# An antibody Fv against MazF5

The binder covers a patch of strands and loops on MazF5, a probable endoribonuclease of Mycobacterium tuberculosis, where nonpolar side chains lie among arginines.

Target: MTALPARGEVWWCEMAEIGRRPVVVLSRDAAIPRLRRALVAPCTTTIRGLASEVVLEPGSDPIPRRSAVNLDSVESVSVAVLVNRLGRLADIRMRAICTALEVAVDCSR

Starting Fv: VH: EVQLVQSGAEVKKPGSSVKVSCKASGYDITYDIMHWVRQAPGQGLEWIGEIYTGSGNTKYNQKFKDRATLTVDKSTSTAYMELSSLRSEDTAVYYCARALFWDNHDDDNVWGQGTLVTVSS VL: DIQMTQSPSSVSASVGDRVTITCKASQSIAIYVAWYQQKPGKSPKLLIYKGSGLQSGVPSRFSDSGSGTDFTLTISSLQPEDFATYFCQQFTRYPVTFGGGTKVEIK

Co-folded model of the target and the binder:
Amino acid sequence: MTALPARGEVWWCEMAEIGRRPVVVLSRDAAIPRLRRALVAPCTTTIRGLASEVVLEPGSDPIPRRSAVNLDSVESVSVAVLVNRLGRLADIRMRAICTALEVAVDCSR
Amino acid sequence: EVQLVQSGAEVKKPGSSVKVSCKASGYDITYDIMHWVRQAPGQGLEWIGEIYTGSGNTKYNQKFKDRATLTVDKSTSTAYMELSSLRSEDTAVYYCARALFWDNHDDDNVWGQGTLVTVSS
Amino acid sequence: DIQMTQSPSSVSASVGDRVTITCKASQSIAIYVAWYQQKPGKSPKLLIYKGSGLQSGVPSRFSDSGSGTDFTLTISSLQPEDFATYFCQQFTRYPVTFGGGTKVEIK
């Protein structure tokens, strides 16, 4: 398996001490092969309704369960822990994710 | 309702192979993970491996890597475990299990009813 | 491999007794232990995951504690339906491993 993750893709991620969960790849595509790392936001099935979350739906998004992309928990991971590609989010989802990230990092301050 | 229904019990001779099926219903297997676990009579549980049911990507316990093959037929929502070169020590109940451990949800941890495989000469 | 050493291997107990089962991991698994109940002829049933999460329908008499390498499952007041075998499991590192089991029997 030699395919690298790309921006907007959802992957099963093996996070240290937490086990596996889906994550959304945020990094621009050009950075990933050079750095061998990606910025990711985890998906959680505990949905708090925060402006820093984006809800994903099974059947329309490539996830096993209804969950929220949590932009308060963005982290950098090695591409080696992105172990199985689930699919790619629609552009409208990625725009919502970018807006939620702006909230999480308080870009309007 | 999420359900995993396995094929029936089998009696096999040493040196042969067995292929156990596990039909999933109540969810879309495309984005999911299926585990295979066995339990010898009166013994504990032993993990054989897992398969990403959408991609077919597998991970095996090293103990079984040369003898176990996990596959999935997405069109029938059925996962398979094949174990070759059977020995009497392979006599066990074989389980398929959906176990995501993503968050605490009951339907993320569901086991098939088990398939008894008996290996005897 | 992470070894999960479970004790005792069996316990004889009466209805109403407190039963404590221990599980020791050969290296730290933080809090990421799962506990299963298995009745004769049945597949395992998940009881508790991540130390604080009783699964739906699991009675409050079941609890767990521990972190790092030492974990316990406690049944505060044993009921007739609790006579079963109990297993711990780690899923932090491959291969996934289970404790050897603890059979809880009627005295």
């Amino acid at each position: 398996m030699t395919a690298l993750p790309a921006r907007g893709e959802v992957w099963w991620c093996e996070m240290a001490e937490i086990g596996r969960r889906p994550v959304v790849v945020l990094s621009r595509d050009a950075a990933i092969p050079r750095l061998r790392r990606a910025l990711v936001a985890p998906c959680t099935t505990t949905i708090r309704g925060l402006a820093s979350e984006v809800v994903l739906e099974p059947g329309s998004d490539p996830i096993p369960r209804r969950s929220a992309v949590n932009l308060d928990s963005v982290e950098s991971v090695s591409v080696a822990v992105l172990v199985n590609r689930l699919g790619r989010l629609a552009d409208i989802r990625m725009r919502a994710i970018c807006t939620a990230l702006e909230v999480a990092v308080d870009c309007s301050r | 309702e999420v359900q995993l229904v396995q094929s029936g019990a089998e009696v096999k001779k040493p040196g042969s192979s067995v292929k156990v099926s596990c039909k999933a219903s109540g969810y879309d297997i495309t984005y999911d993970i299926m585990h295979w676990v066995r339990q010898a009579p009166g013994q504990g549980l032993e993990w054989i491996g897992e398969i990403y049911t959408g991609s077919g990507n597998t991970k095996y316990n090293q103990k079984f890597k040369d003898r176990a093959t996990l596959t999935v037929d997405k069109s029938t929502s059925t996962a398979y475990m094949e174990l070759s070169s059977l020995r009497s020590e392979d006599t066990a109940v074989y389980y398929c299990a959906r176990a995501l451990f993503w968050d605490n949800h009951d339907d993320d941890n569901v086991w098939g009813q088990g398939t008894l495989v008996t290996v005897s000469s | 491999d992470i070894q999960m050493t479970q004790s005792p291997s069996s316990v004889s107990a009466s209805v109403g007794d407190r039963v404590t089962i221990t599980c020791k991991a050969s290296q730290s698994i933080a809090i990421y232990v799962a506990w299963y109940q298995q009745k004769p002829g049945k597949s395992p049933k998940l009881l508790i995951y991540k130390g604080s999460g009783l699964q739906s329908g699991v009675p409050s008499r079941f609890s767990d504690s521990g972190s790092g390498t030492d974990f316990t499952l406690t049944i505060s007041s044993l009921q007739p339906e609790d006579f079963a075998t109990y297993f711990c499991q780690q899923f932090t590192r491959y291969p996934v491993t289970f404790g050897g089991g603890t059979k809880v029997e009627i005295k």

Every structure and binding change here is computed rather than measured. Numbering is sequential along each chain; H: and L: mark the binder's heavy and light chains, and target residues have no prefix.

At the start, H:Ile33, H:Tyr52 and H:Leu100 gather around Trp12, while H:Trp102 lies against Pro22, Pro64 and their neighbours. H:Glu50, H:Asp103 and H:Asp108 form salt bridges with Arg20, Arg21 and Arg65, respectively. Each mutant is compared with its parent, the best design so far.

## Mutant 1

What happens with phenylalanine in place of H:Ile33, alanine in place of H:Thr53 and methionine in place of H:Phe101? Predicted binding weakens.

The new ring keeps Trp12 and Arg20 and reaches Asn84, while the other two positions hardly meet the target. Elsewhere, H:Trp102 loses Arg21 and Ser67, which may outweigh that gain.

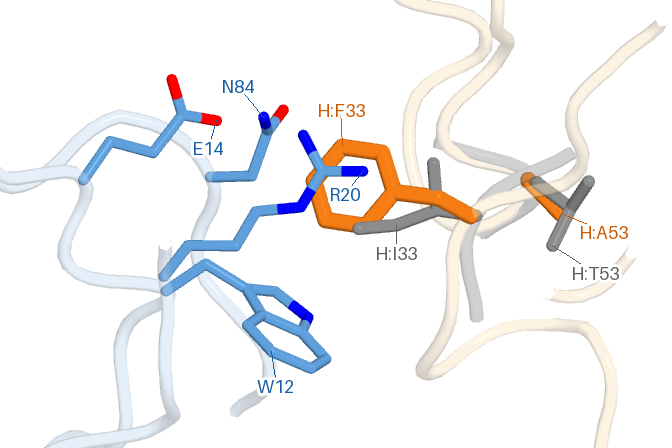
Phenylalanine at H:33 and alanine at H:53 near Trp12, Arg20 and Asn84, with old side chains gray, new ones orange and target residues blue. Each close-up shows one of several predicted models, with close polar atoms joined by dashes; the text goes by what most predictions agree on, which may be fewer bonds.

## Mutant 2

Is binding favoured by tryptophan in place of H:Tyr31, histidine in place of H:Asp103 and glutamate in place of H:Asp108? It is strongly disfavoured in the prediction.

No reliable structure emerges. The parent's tyrosine fits against Pro62, Ile63, Pro64 and Leu86, and both aspartates pair with arginines, so crowding or disrupted charge pairing could be responsible.

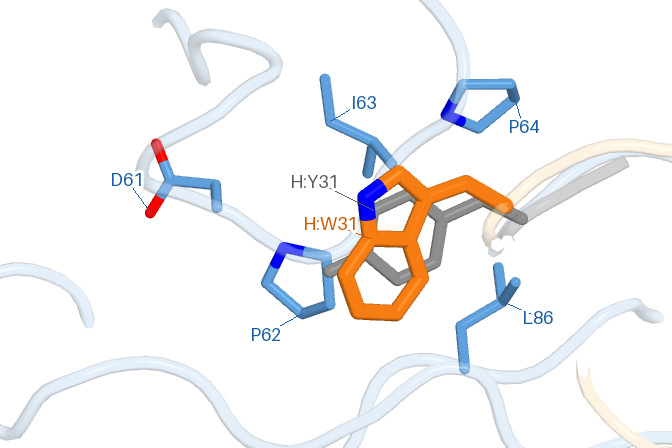
Tryptophan at H:31, with Pro62, Ile63, Pro64 and Leu86.

## Mutant 3

Which is predicted to bind more tightly, the parent or a mutant with phenylalanine in place of H:Ile33 and methionine in place of H:Phe101? Neither; they look about equivalent in the model.

The binder shifts, bringing methionine against Arg20 but parting H:Leu100 from Trp12. Mutant 1 differs only by alanine at H:53, which therefore seems costly in this background, despite lacking steady target contact.

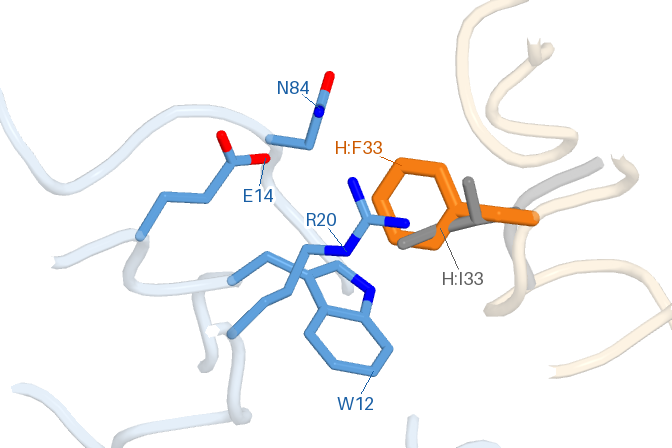
Phenylalanine at H:33, with Trp12, Glu14, Arg20 and Asn84.

## Mutant 4

What follows from phenylalanine in place of H:Ile33 and glutamate in place of H:Asp108? Modelled binding is impaired.

The binder shifts, with the ring still against Trp12 and Arg20. Glutamate keeps aspartate's charge but loses its salt bridge, only grazing Arg65, which suggests that side-chain length matters here.

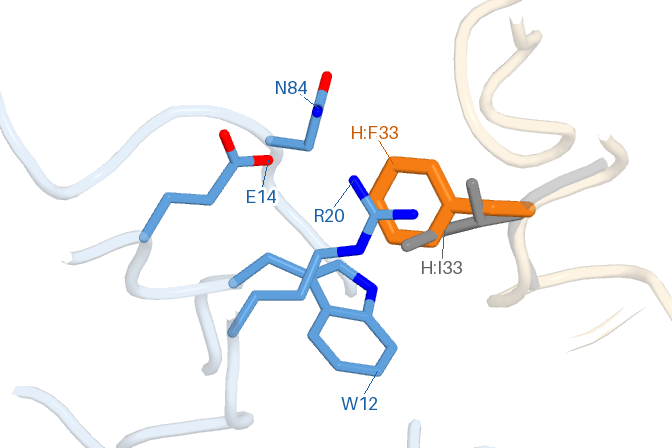
Phenylalanine at H:33 beside Trp12 and Arg20.

## Mutant 5

Does binding benefit from phenylalanine in place of H:Ile33, methionine in place of H:Ala99, histidine in place of L:Phe91 and threonine in place of L:Pro95? It is predicted to, and this becomes the parent.

H:Phe33 adds Asn84, and L:His91 meets Arg20 where phenylalanine had no lasting contact. The other two remain off the target. Fuller packing around Arg20 may help, but no single mutation can take the credit.

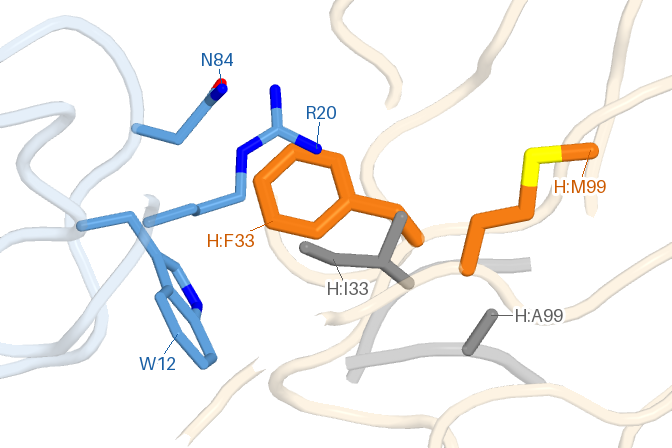
Phenylalanine at H:33 and methionine at H:99, with Trp12, Arg20 and Asn84.

## Mutant 6

Is the parent predicted to bind more tightly than a mutant with aspartate in place of H:Met99, isoleucine in place of H:Leu100, leucine in place of H:Phe101 and serine in place of L:His91? Their computed binding is similar.

Isoleucine preserves the nonpolar contact with Trp12. Serine gives up Arg20, which aspartate and leucine only brush. New light-chain hydrogen bonds to the backbones of Met15 and Ile18 may compensate.

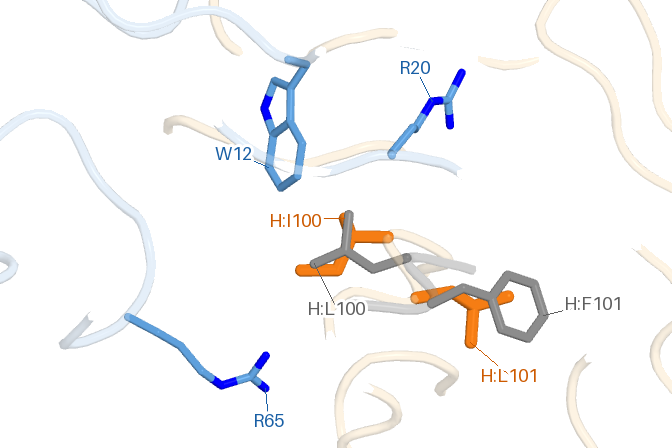
Isoleucine at H:100 and leucine at H:101, with Trp12, Arg20 and Arg65.

## Mutant 7

How does binding respond to methionine in place of H:Phe101 and proline in place of L:Thr95? It is predicted to weaken slightly.

Methionine loses a marginal contact with Arg20, and neither residue at L:95 engages the target. The cost may be indirect, since H:Phe33 also loses Asn84.

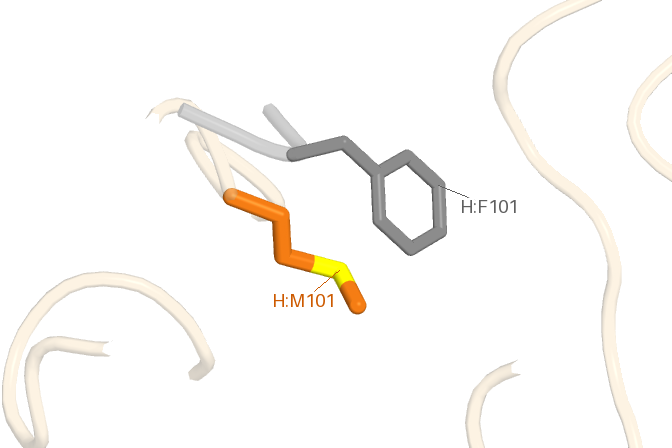
Methionine at H:101, with no target residue close enough to draw.

## Mutant 8

Do aspartate in place of H:Tyr52, tyrosine in place of H:Lys59 and aspartate in place of H:His105 favour binding? They strongly disfavour it in the model.

The mutant cannot be placed reliably. In the parent, H:Tyr52 touches Trp12, Asn84 and Arg85, and H:His105 hydrogen-bonds to Thr45. Losing both rings plausibly outweighs any relief from removing lysine's positive charge near Arg20.

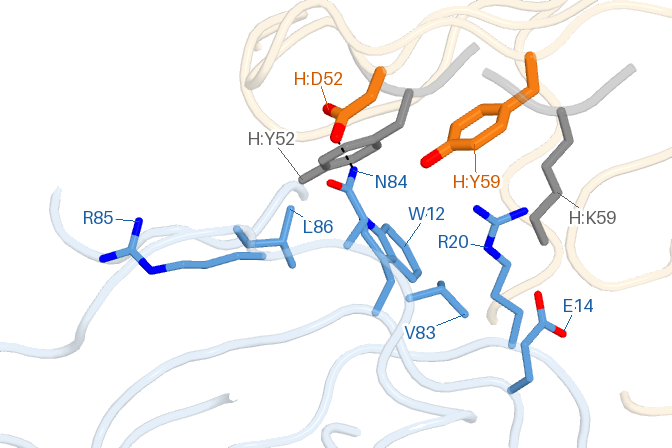
Aspartate at H:52 and tyrosine at H:59, with Trp12, Arg20, Asn84 and Arg85.

## Mutant 9

Which is expected to hold the target better, the parent or a mutant with serine in place of H:Asp28, leucine in place of H:Gly54 and methionine in place of H:Phe101? The mutant is predicted to, and all three mutations carry forward.

Leucine reaches Leu86, where glycine had no side chain to offer. H:28 stays off the target and H:101 still only skims Arg20, so the new hydrophobic contact is the likeliest explanation, though it is not tested alone.

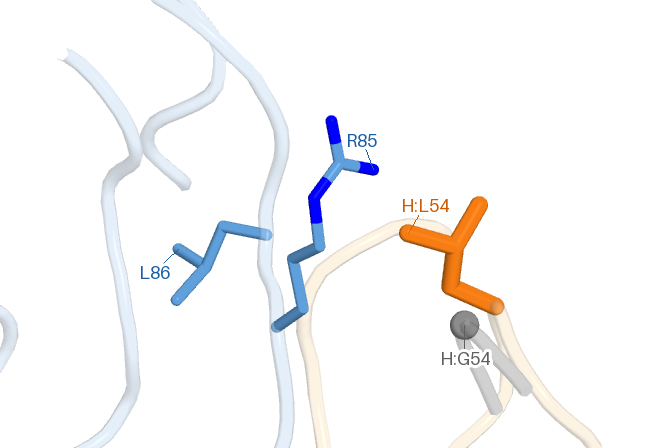
Leucine at H:54, with Arg85 and Leu86.

## Mutant 10

What comes of alanine in place of H:Thr53 and proline in place of H:Asn104? Computed binding is essentially unchanged.

Neither position holds the target before or after. H:Asp103 gains Thr44 while H:Trp102 loses Cys43, perhaps an even trade. Alanine at H:53 shows no net cost in this company.

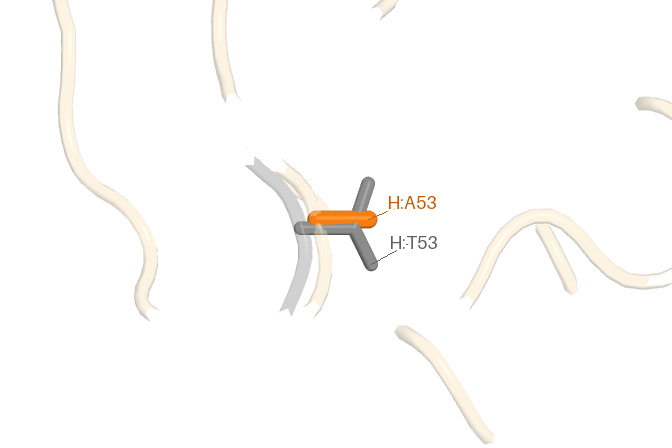
Alanine at H:53, with no target residue within drawing range.

## Mutant 11

Is binding helped or hindered by asparagine in place of H:Tyr52, tryptophan in place of H:Asp107 and histidine in place of L:Arg93? The prediction is that it is greatly hindered.

Without a trustworthy structure, we can only consider what is removed: tyrosine's packing and hydrogen bond to the Arg85 backbone, aspartate's salt bridge with Arg65, and arginine's contact with Glu14. Any of these could matter.

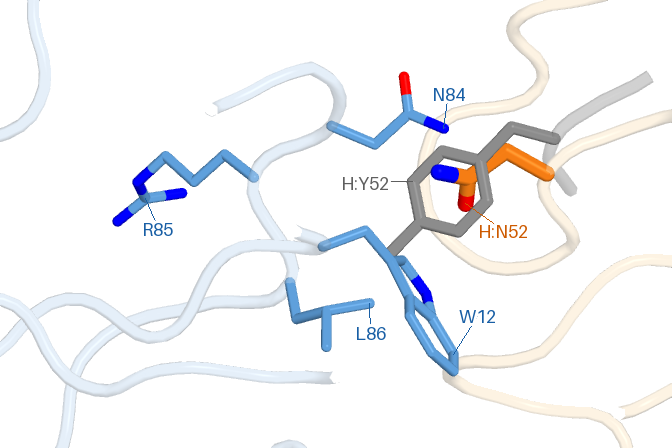
Asparagine at H:52, with Trp12, Asn84, Arg85 and Leu86.

## Mutant 12

Which is modelled as the tighter binder, the parent or a mutant with glycine in place of L:Ile29 and alanine in place of L:Gly51? The mutant has a slight predicted edge and becomes the parent.

Neither original residue has steady target contact; now glycine grazes Ala16, while alanine stays clear. L:Ile31 gains a backbone-to-backbone hydrogen bond with Glu17, perhaps because glycine lets the loop adjust, although H:Asp103 loses its salt bridge with Arg21.

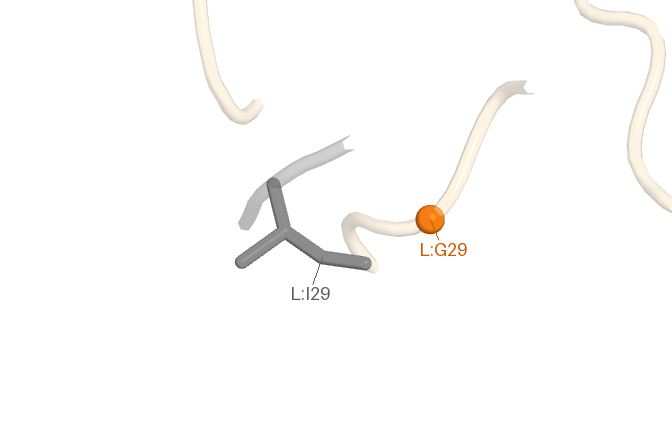
Glycine at L:29, with the old binder laid onto the new pose and no target residue close enough to draw.

## Mutant 13

What is the effect of histidine in place of H:Trp102 and aspartate in place of L:His91? Predicted binding declines.

The binder shifts. Histidine keeps Trp12, Arg21 and Pro22 but loses tryptophan's reach to Cys43, Thr45, Ile63 through Arg65, and Ser67. Aspartate forfeits only a faint contact with Arg20, so the smaller ring is the more probable cause.

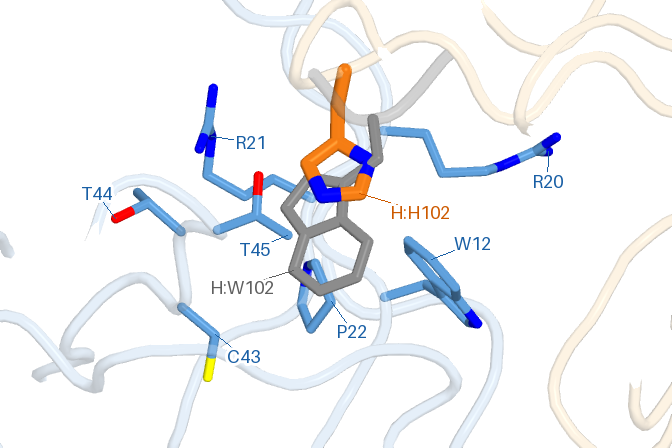
Histidine at H:102, with Trp12, Arg21, Pro22, Cys43 and Thr45.

## Mutant 14

Do phenylalanine in place of H:Ile29, proline in place of H:Asn104 and leucine in place of L:Tyr94 favour binding or disfavour it? Neither, the model suggests.

None of these positions steadily touches the target in parent or mutant. A new salt bridge from H:Asp106 to Arg65 may offset lost hydrogen bonds to Thr45.

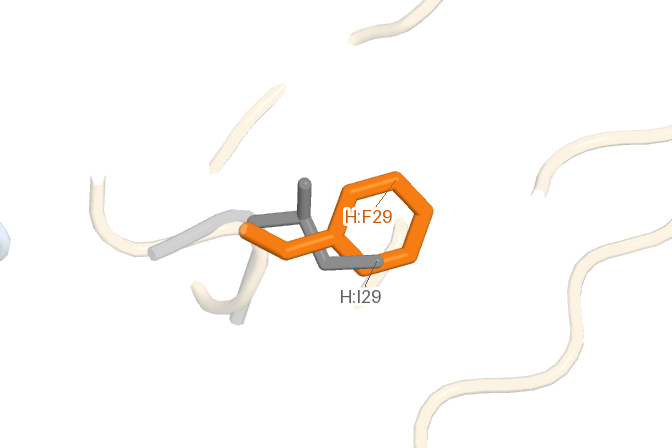
Phenylalanine at H:29, with no target residue near enough to show.

## What MazF5 wants from a binder

Mutant 12 is the best design overall, predicted to bind far better than the start. It combines the mutations introduced in mutants 5, 9 and 12.

Final Fv: VH: EVQLVQSGAEVKKPGSSVKVSCKASGYSITYDFMHWVRQAPGQGLEWIGEIYTLSGNTKYNQKFKDRATLTVDKSTSTAYMELSSLRSEDTAVYYCARMLMWDNHDDDNVWGQGTLVTVSS VL: DIQMTQSPSSVSASVGDRVTITCKASQSGAIYVAWYQQKPGKSPKLLIYKASGLQSGVPSRFSDSGSGTDFTLTISSLQPEDFATYFCQQHTRYTVTFGGGTKVEIK

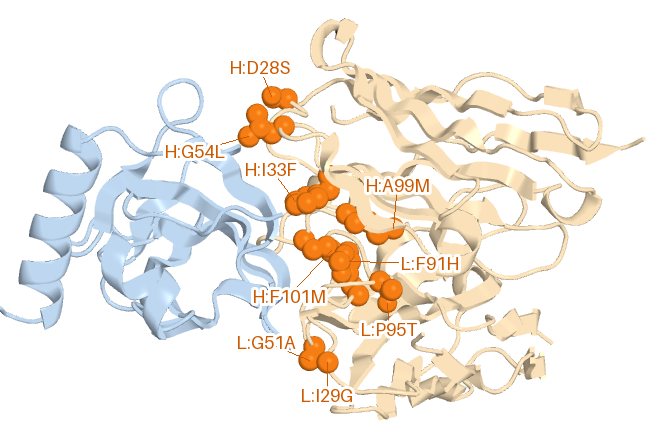
The final complex, with the target pale blue, the binder pale orange and side chains that differ from the start as orange spheres.

The predictions favour an aromatic core around Trp12: tyrosines at H:31 and H:52, tryptophan at H:102, and phenylalanine at H:33, though isoleucine also serves there. Aliphatic side chains suit H:100, against Trp12, and H:54, against Leu86.

Around that core, they favour H:Glu50 facing Arg20, aspartates at H:107 and H:108 facing Arg65, hydrogen bonds from H:Asp103 and H:His105 to Thr45, and a light-chain loop whose backbone pairs with Glu17 and Gly19.

They argue against shrinking H:Tyr52 or H:Trp102, lengthening H:Asp108, or replacing several contact residues at once. Each warning is an inference, because these mutations were always tried alongside others.